# Side-chain chemistry of a minibinder against a VRR-NUC domain

The target, a VRR-NUC domain-containing protein from Pseudomonadota, presents a chemically mixed site. Nonpolar side chains lie among charged ones, beside a strand with backbone groups available for hydrogen bonding. A binder must cover the nonpolar surface while accommodating the neighboring charges. All structures and outcomes described here are computed, and none is measured.

Target sequence: MRESKIEAYLVQRVKALGGEVRKVKWIGRNSAPDRIVMLPDNTFWAELKATGEKPTAAQIREHKRMRDMGQRVEVIDSIERIEELLG

Starting 64-residue minibinder: MEPEITFKNPEAAELFARILSENPKRRPKTLAEFASLMRKVASSPEVLRDLYEAAAEYLRQSAS

Folding the sequences together gives this model.
Amino acid sequence: MRESKIEAYLVQRVKALGGEVRKVKWIGRNSAPDRIVMLPDNTFWAELKATGEKPTAAQIREHKRMRDMGQRVEVIDSIERIEELLG
Amino acid sequence: MEPEITFKNPEAAELFARILSENPKRRPKTLAEFASLMRKVASSPEVLRDLYEAAAEYLRQSAS
Repeated sequence: MRESKIEAYLVQRVKALGGEVRKVKWIGRNSAPDRIVMLPDNTFWAELKATGEKPTAAQIREHKRMRDMGQRVEVIDSIERIEELLG
Repeated sequence: MEPEITFKNPEAAELFARILSENPKRRPKTLAEFASLMRKVASSPEVLRDLYEAAAEYLRQSAS
């Protein structure tokens, strides 16, 4: 499944739960997550990937740095993953 | 299609996400509400400025 279709599903599901999704631009950082997901009861950063794609080594390192700072970071590569996270 | 928020400082991004997560009953809806929360948590003037800019972007997008 293409990343854009996974994104559309995520946005629809998050809105149905009363939340919001925003794209994220990071000045001076190239491997940080590209979305923030804001639900009524929690907020997390999301790295969107097409089906079968994995985070790069740089993305994995940046995700770890963010998690070490106390942030929730999720990789979303399928509709099923979205349902695991939101369902 | 989603509106975009820009972060310069990772600490500002962390605090933005934390402010939203710690207020689950009602997200801040005004810059004054954000400012009150931000002053409690920001570690430096630079972090506070970046956080304020992100909050202003978010609220502007939400008003559309």

Mutations always refer to the binder. Each round modifies the current lead, initially the starting design, and is compared with it.

## 1. P3S and A13E

Loop residue P3 rests against target R22 and shares a backbone hydrogen bond with K23, while A13, in the first helix, touches target W26 and W45. Given both mutations, the model would expect greatly diminished binding. No reliable complex emerges. A carboxylate crowded against two tryptophans is a plausible cause, although neither change is tested alone.

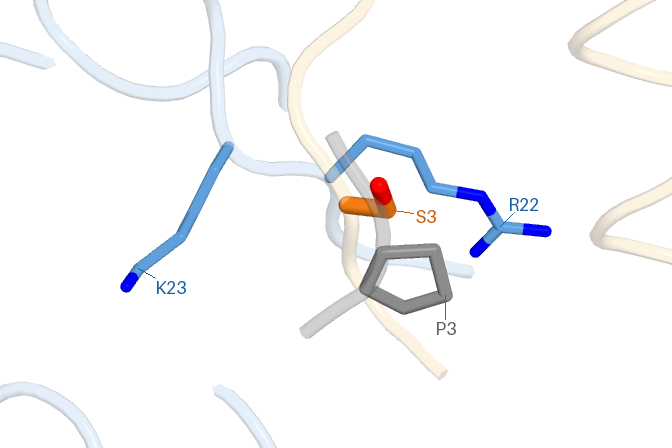
P3S on the earlier pose near target R22 and K23, with the old side chain gray, the new one orange and target residues blue. The close-ups each come from a single predicted structure, whose polar contacts are dashed; the text goes by what most predictions agree on, which may be fewer bonds.

## 2. P3I, Y58F and S62A

P3 contacts target R22 and K23. In the third helix, Y58 lies against target E20, R22 and M38 and hydrogen-bonds to E20, while S62 hydrogen-bonds to R22. Once these mutations are made, the binder is predicted to grip far more loosely. Its placement is uncertain. Two hydrogen-bonding hydroxyls disappear together, but their role cannot be separated from that of P3I.

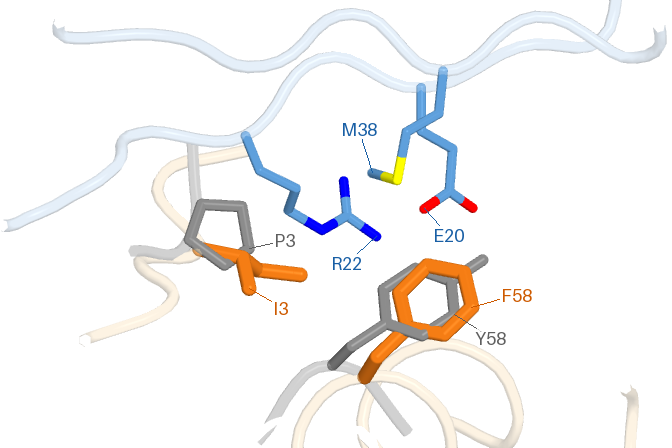
Y58F and P3I with target E20, R22 and M38.

## 3. E2L, P3K and R18K

E2 touches target V11, P3 meets target R22 and K23, and R18 has no persistent partner. Bearing these substitutions, the binder is predicted to bind more strongly, and it becomes the current lead. L2 spreads across target E7, V11, V21, R22 and K23, K3 keeps the backbone bond, and K18 remains unengaged. Wider nonpolar coverage by leucine is a likely contributor.

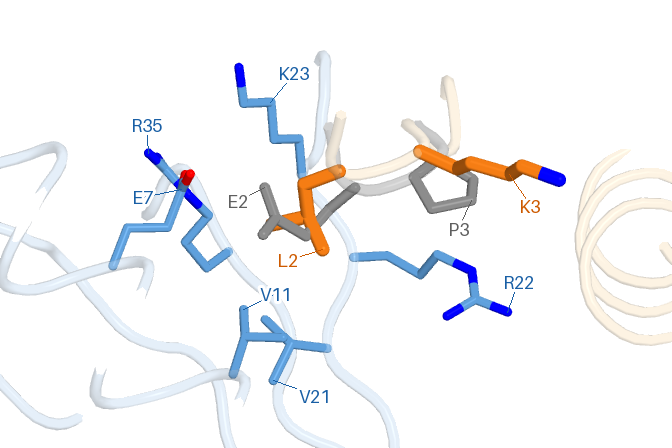
E2L and P3K with target E7, V11, V21, R22, K23 and R35.

## 4. S21R

S21, in the first helix, hydrogen-bonds to the backbone of target T43. Given S21R, the model would expect essentially unaltered binding, so the lead stands. Arginine instead bonds to target Q71 and the backbone of G70, apparently an even exchange.

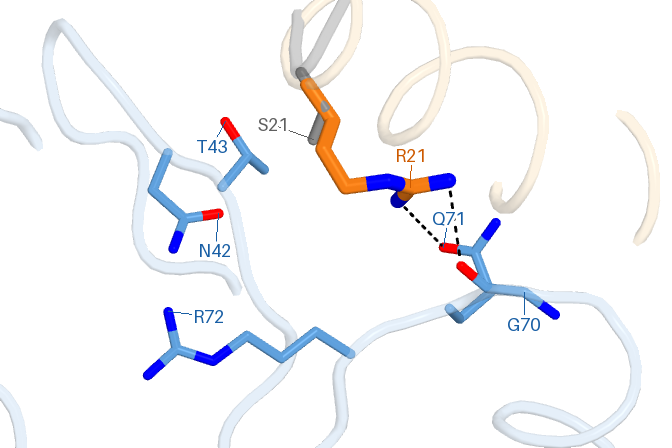
S21R with target N42, T43, G70, Q71 and R72.

## 5. L2E

L2 covers the target patch around V11 and V21. Once L2E is made, the predicted grip is looser, and leucine stays. Glutamate forms a salt bridge with target K23 but abandons the patch. This isolated reversal suggests that nonpolar packing is worth more here than an ion pair.

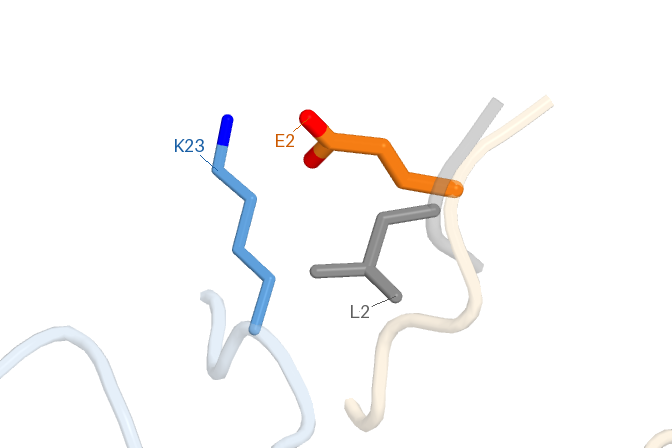
L2E near target K23, with the old binder laid onto the new pose.

## 6. I5Q, L20N and S21E

Strand residue I5 leans on target R22 and makes backbone bonds with K23 and K25. L20 touches target M38 and T43, and S21 bonds to the T43 backbone. Bearing these substitutions, the binder is predicted to bind much less strongly, with no dependable pose. Making two hydrophobic contacts polar may be responsible, though the individual effects are unresolved.

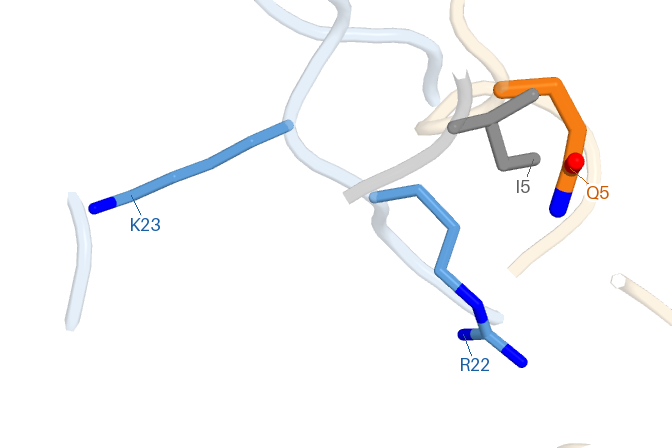
I5Q on the earlier pose near target R22 and K23.

## 7. P24A

P24, in the loop after the first helix, touches target D41. Given P24A, the model would expect about the same binding, and the lead is unchanged. Alanine meets both P40 and D41 of the target, with no evident benefit.

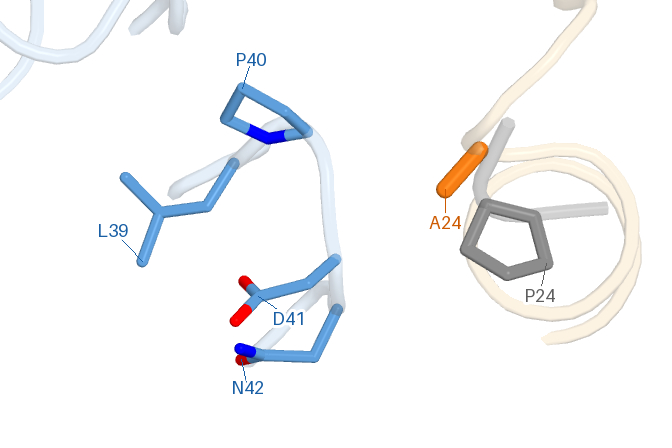
P24A with target L39, P40, D41 and N42.

## 8. I5E

I5 lies against target R22 within the paired strand. Once I5E is made, the predicted grip is far looser, and the model cannot place the binder confidently. Despite the positive target residues nearby, this position seems to need a nonpolar side chain. Isoleucine's branched shape also favors strand conformations.

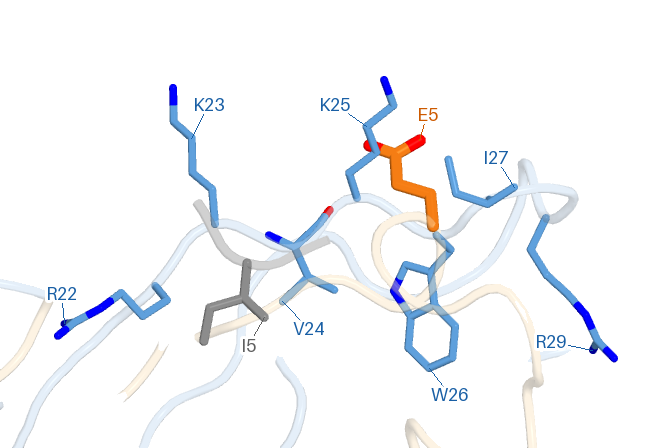
I5E on the earlier pose beside target R22 through I27 and R29.

## 9. F7L

Strand residue F7 contacts target V24 and W45 and makes backbone bonds with K25 and I27. Bearing F7L, the binder is predicted to bind much less strongly. Leucine retains these partners and adds W26, so its contacts do not explain the drop. The larger aromatic ring may better support its neighbors, since binder T6, E14 and Y58 each lose an interaction.

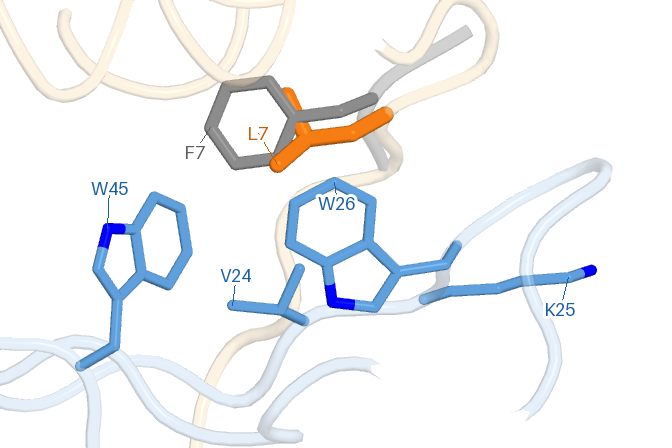
F7L with target V24, K25, W26 and W45.

## 10. S21R and Y58L

S21 bonds to the target T43 backbone, while Y58 bonds to target E20 and lies against E20, R22 and M38. Given both mutations, the model would expect improved binding, and the pair is carried forward. R21 bonds to the target G70 backbone, and L58 nestles against R22 and M38. Because S21R alone is neutral, the gain probably reflects the smaller leucine's fit or the combination. The tyrosine's hydrogen bond appears dispensable.

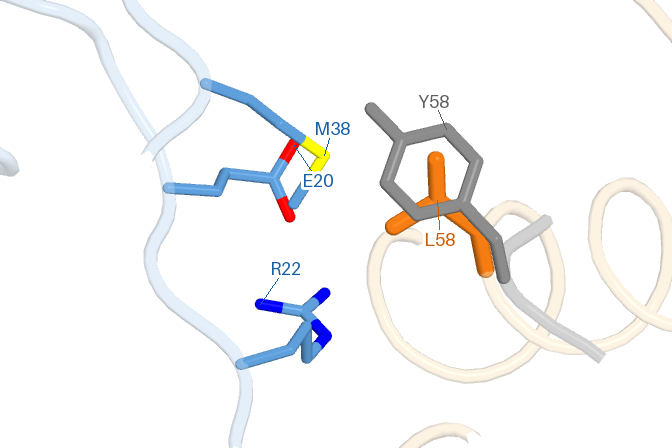
Y58L with target E20, R22 and M38.

## 11. P24A

P24 still touches target D41, now in a lead carrying R21 and L58. Once P24A is made, the binder is predicted to grip more tightly, and alanine is kept. It contacts target D41 and N42. Removing the proline ring may let the loop settle, but the contrast with round 7 indicates that any benefit depends on the surrounding sequence.

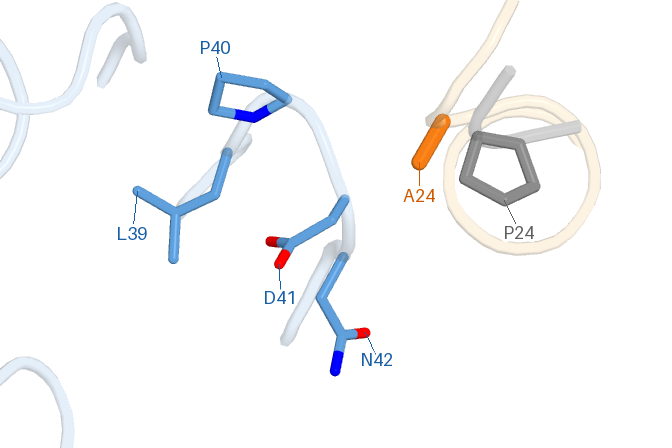
P24A with target L39, P40, D41 and N42.

## 12. E14T and S62N

E14, in the first helix, touches target W26, makes a backbone bond to Q71 and pairs with R65, though it lies near the like-charged E62. S62 hydrogen-bonds to target E20 and R22. Bearing both substitutions, the binder is predicted to bind less strongly and is set aside. T14 only rests against Q71, and N62 bonds only to R22. Lost polar contacts at either position could account for this.

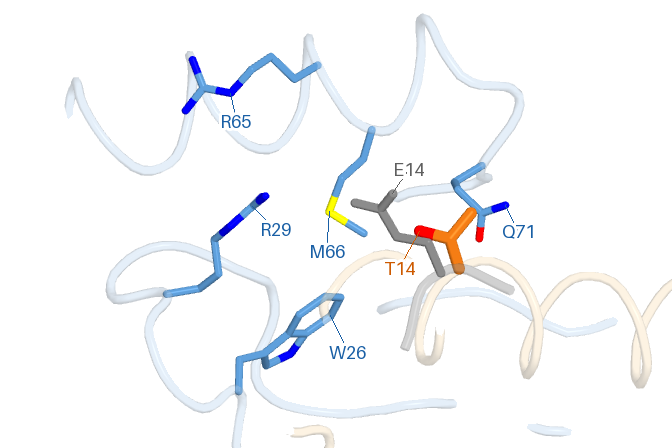
E14T with target W26, R29, R65, M66 and Q71.

## 13. K25R

The binder's loop residue K25 only grazes target P40. Given K25R, the model would expect improved binding, making this the current lead. R25 lies against target D41 and forms a backbone hydrogen bond with P40. Since that bond involves the main chain, arginine probably helps by seating the loop.

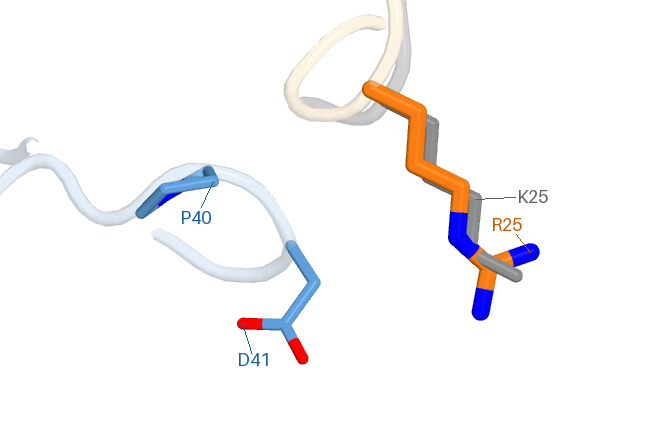
K25R with target P40 and D41.

## 14. E14Y and Q61W

E14 contacts target W26 and Q71, while Q61, in the third helix, touches and hydrogen-bonds to target R22. Once both mutations are made, the predicted grip is far looser. Y14 reaches target M66, M69 and Q71, and W61 lies against R22, but neither binder residue 61 nor 62 now bonds to that arginine. The added bulk apparently fails to repay the lost hydrogen bonds.

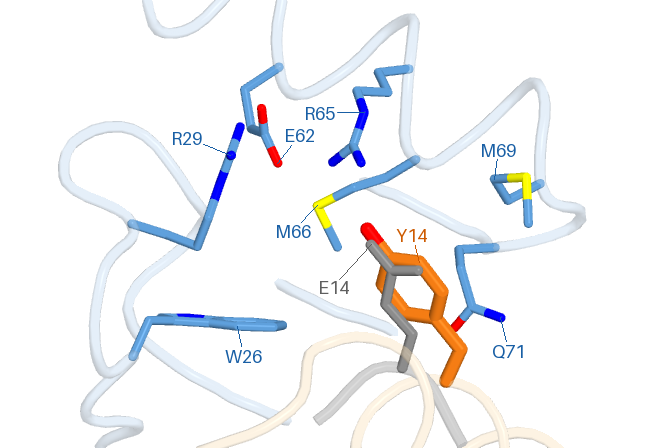
E14Y with target W26, R29, E62, R65, M66, M69 and Q71.

## 15. T6Q, L58D and Q61D

Strand residue T6 touches target K25 and I27, L58 covers target R22 and M38, and Q61 bonds to R22. Bearing these substitutions, the binder is predicted to bind much less strongly. Q6 loses I27, D61 disengages, and D58 gains a salt bridge and backbone bond to R22 while leaving M38. Charge pairing again seems a poor replacement for packing, although all three changes may contribute.

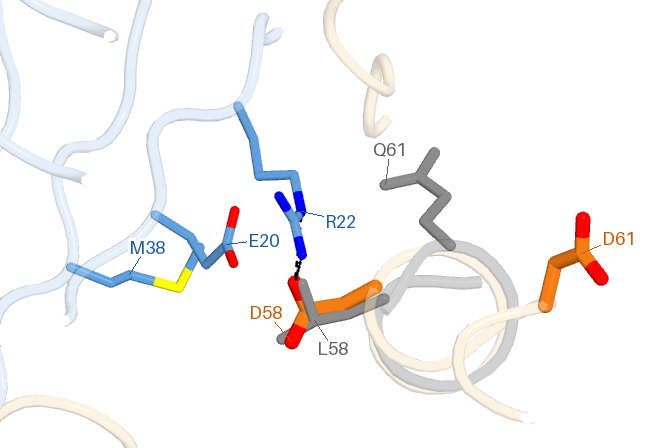
L58D and Q61D with target E20, R22 and M38.

## 16. L2E and S62E

L2 covers the patch around target V11, and S62 bonds to target E20 and R22. Given both mutations, the model would expect greatly diminished binding. Binder E2 pairs with target R35 but approaches the negative E7, while binder E62 hardly reaches R22. The decline exceeds that of L2E alone in an earlier lead, suggesting an additional cost from losing serine's bonds.

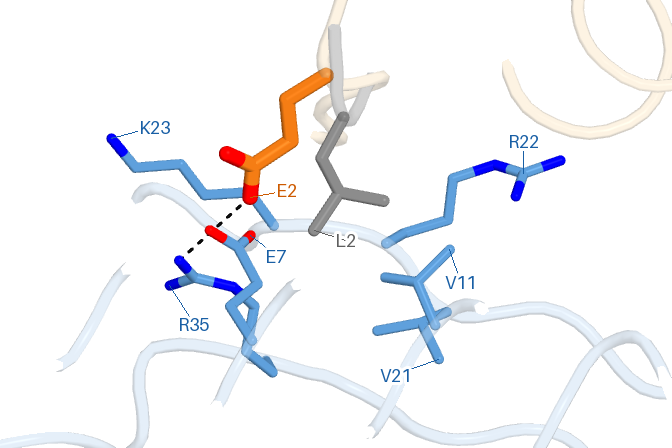
L2E with target E7, V11, V21, R22, K23 and R35.

## 17. K3Y, E4Y and A17Y

K3 makes a backbone bond with target K23, E4 lies along target K23 and K25, and A17, in the first helix, touches target W45. Once all three become tyrosine, the predicted grip is far looser, and no credible arrangement is found. Crowding at position 17 is one possible, untested explanation.

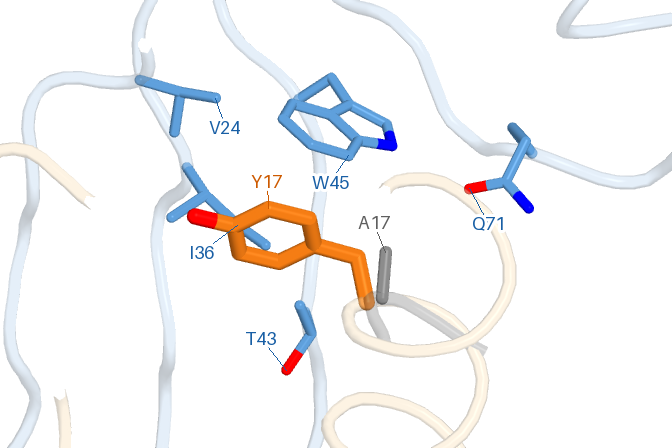
A17Y on the earlier pose with target V24, I36, T43, W45 and Q71.

## 18. K18Y and A24F

K18 only brushes target Q71, and A24 touches target D41 and N42. Bearing both substitutions, the binder is predicted to bind much less strongly. Y18 finds no lasting partner, F24 retains only D41, and binder R25 loses its backbone bond to target P40. The phenyl ring may displace the loop, although K18Y could also contribute.

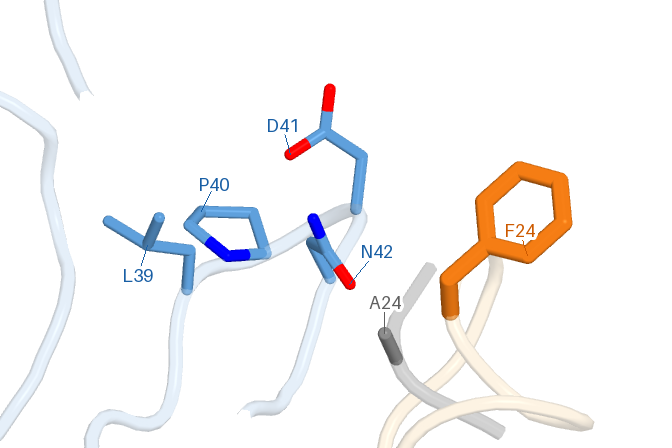
A24F with target L39, P40, D41 and N42.

## What the predictions favor

The best design is the lead from round 13, carrying E2L, P3K, R18K, S21R, P24A, K25R and Y58L. Its interface is modelled confidently, and its predicted binding is far better than that of the starting design.

Final sequence: MLKEITFKNPEAAELFAKILRENARRRPKTLAEFASLMRKVASSPEVLRDLYEAAAELLRQSAS

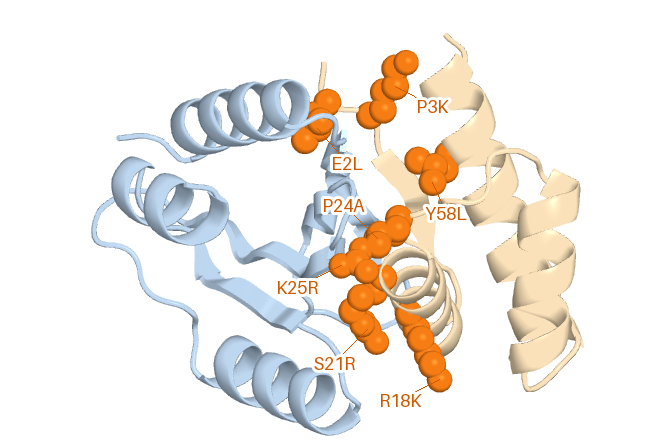
The final complex, with the target pale blue, the binder pale orange and side chains that differ from the start as orange spheres.

The predictions favor a binder that pairs its backbone with target K23, K25 and I27, supported by nonpolar isoleucine at binder position 5 and aromatic phenylalanine at 7. Leucine suits position 2, over target V11 and V21, and position 58, against target R22 and M38. Binder A24 and R25 fit the target loop from P40 to N42.

On the weaker evidence of combined mutations, the model also prefers alanines at binder positions 13 and 17 beside target W45, leucine at 20, glutamate at 14, and neutral hydrogen-bonding residues at 61 and 62 facing target R22. It disfavors trading hydrophobic contacts for carboxylates, even when a salt bridge forms, and placing bulky aromatics where small or polar residues already fit.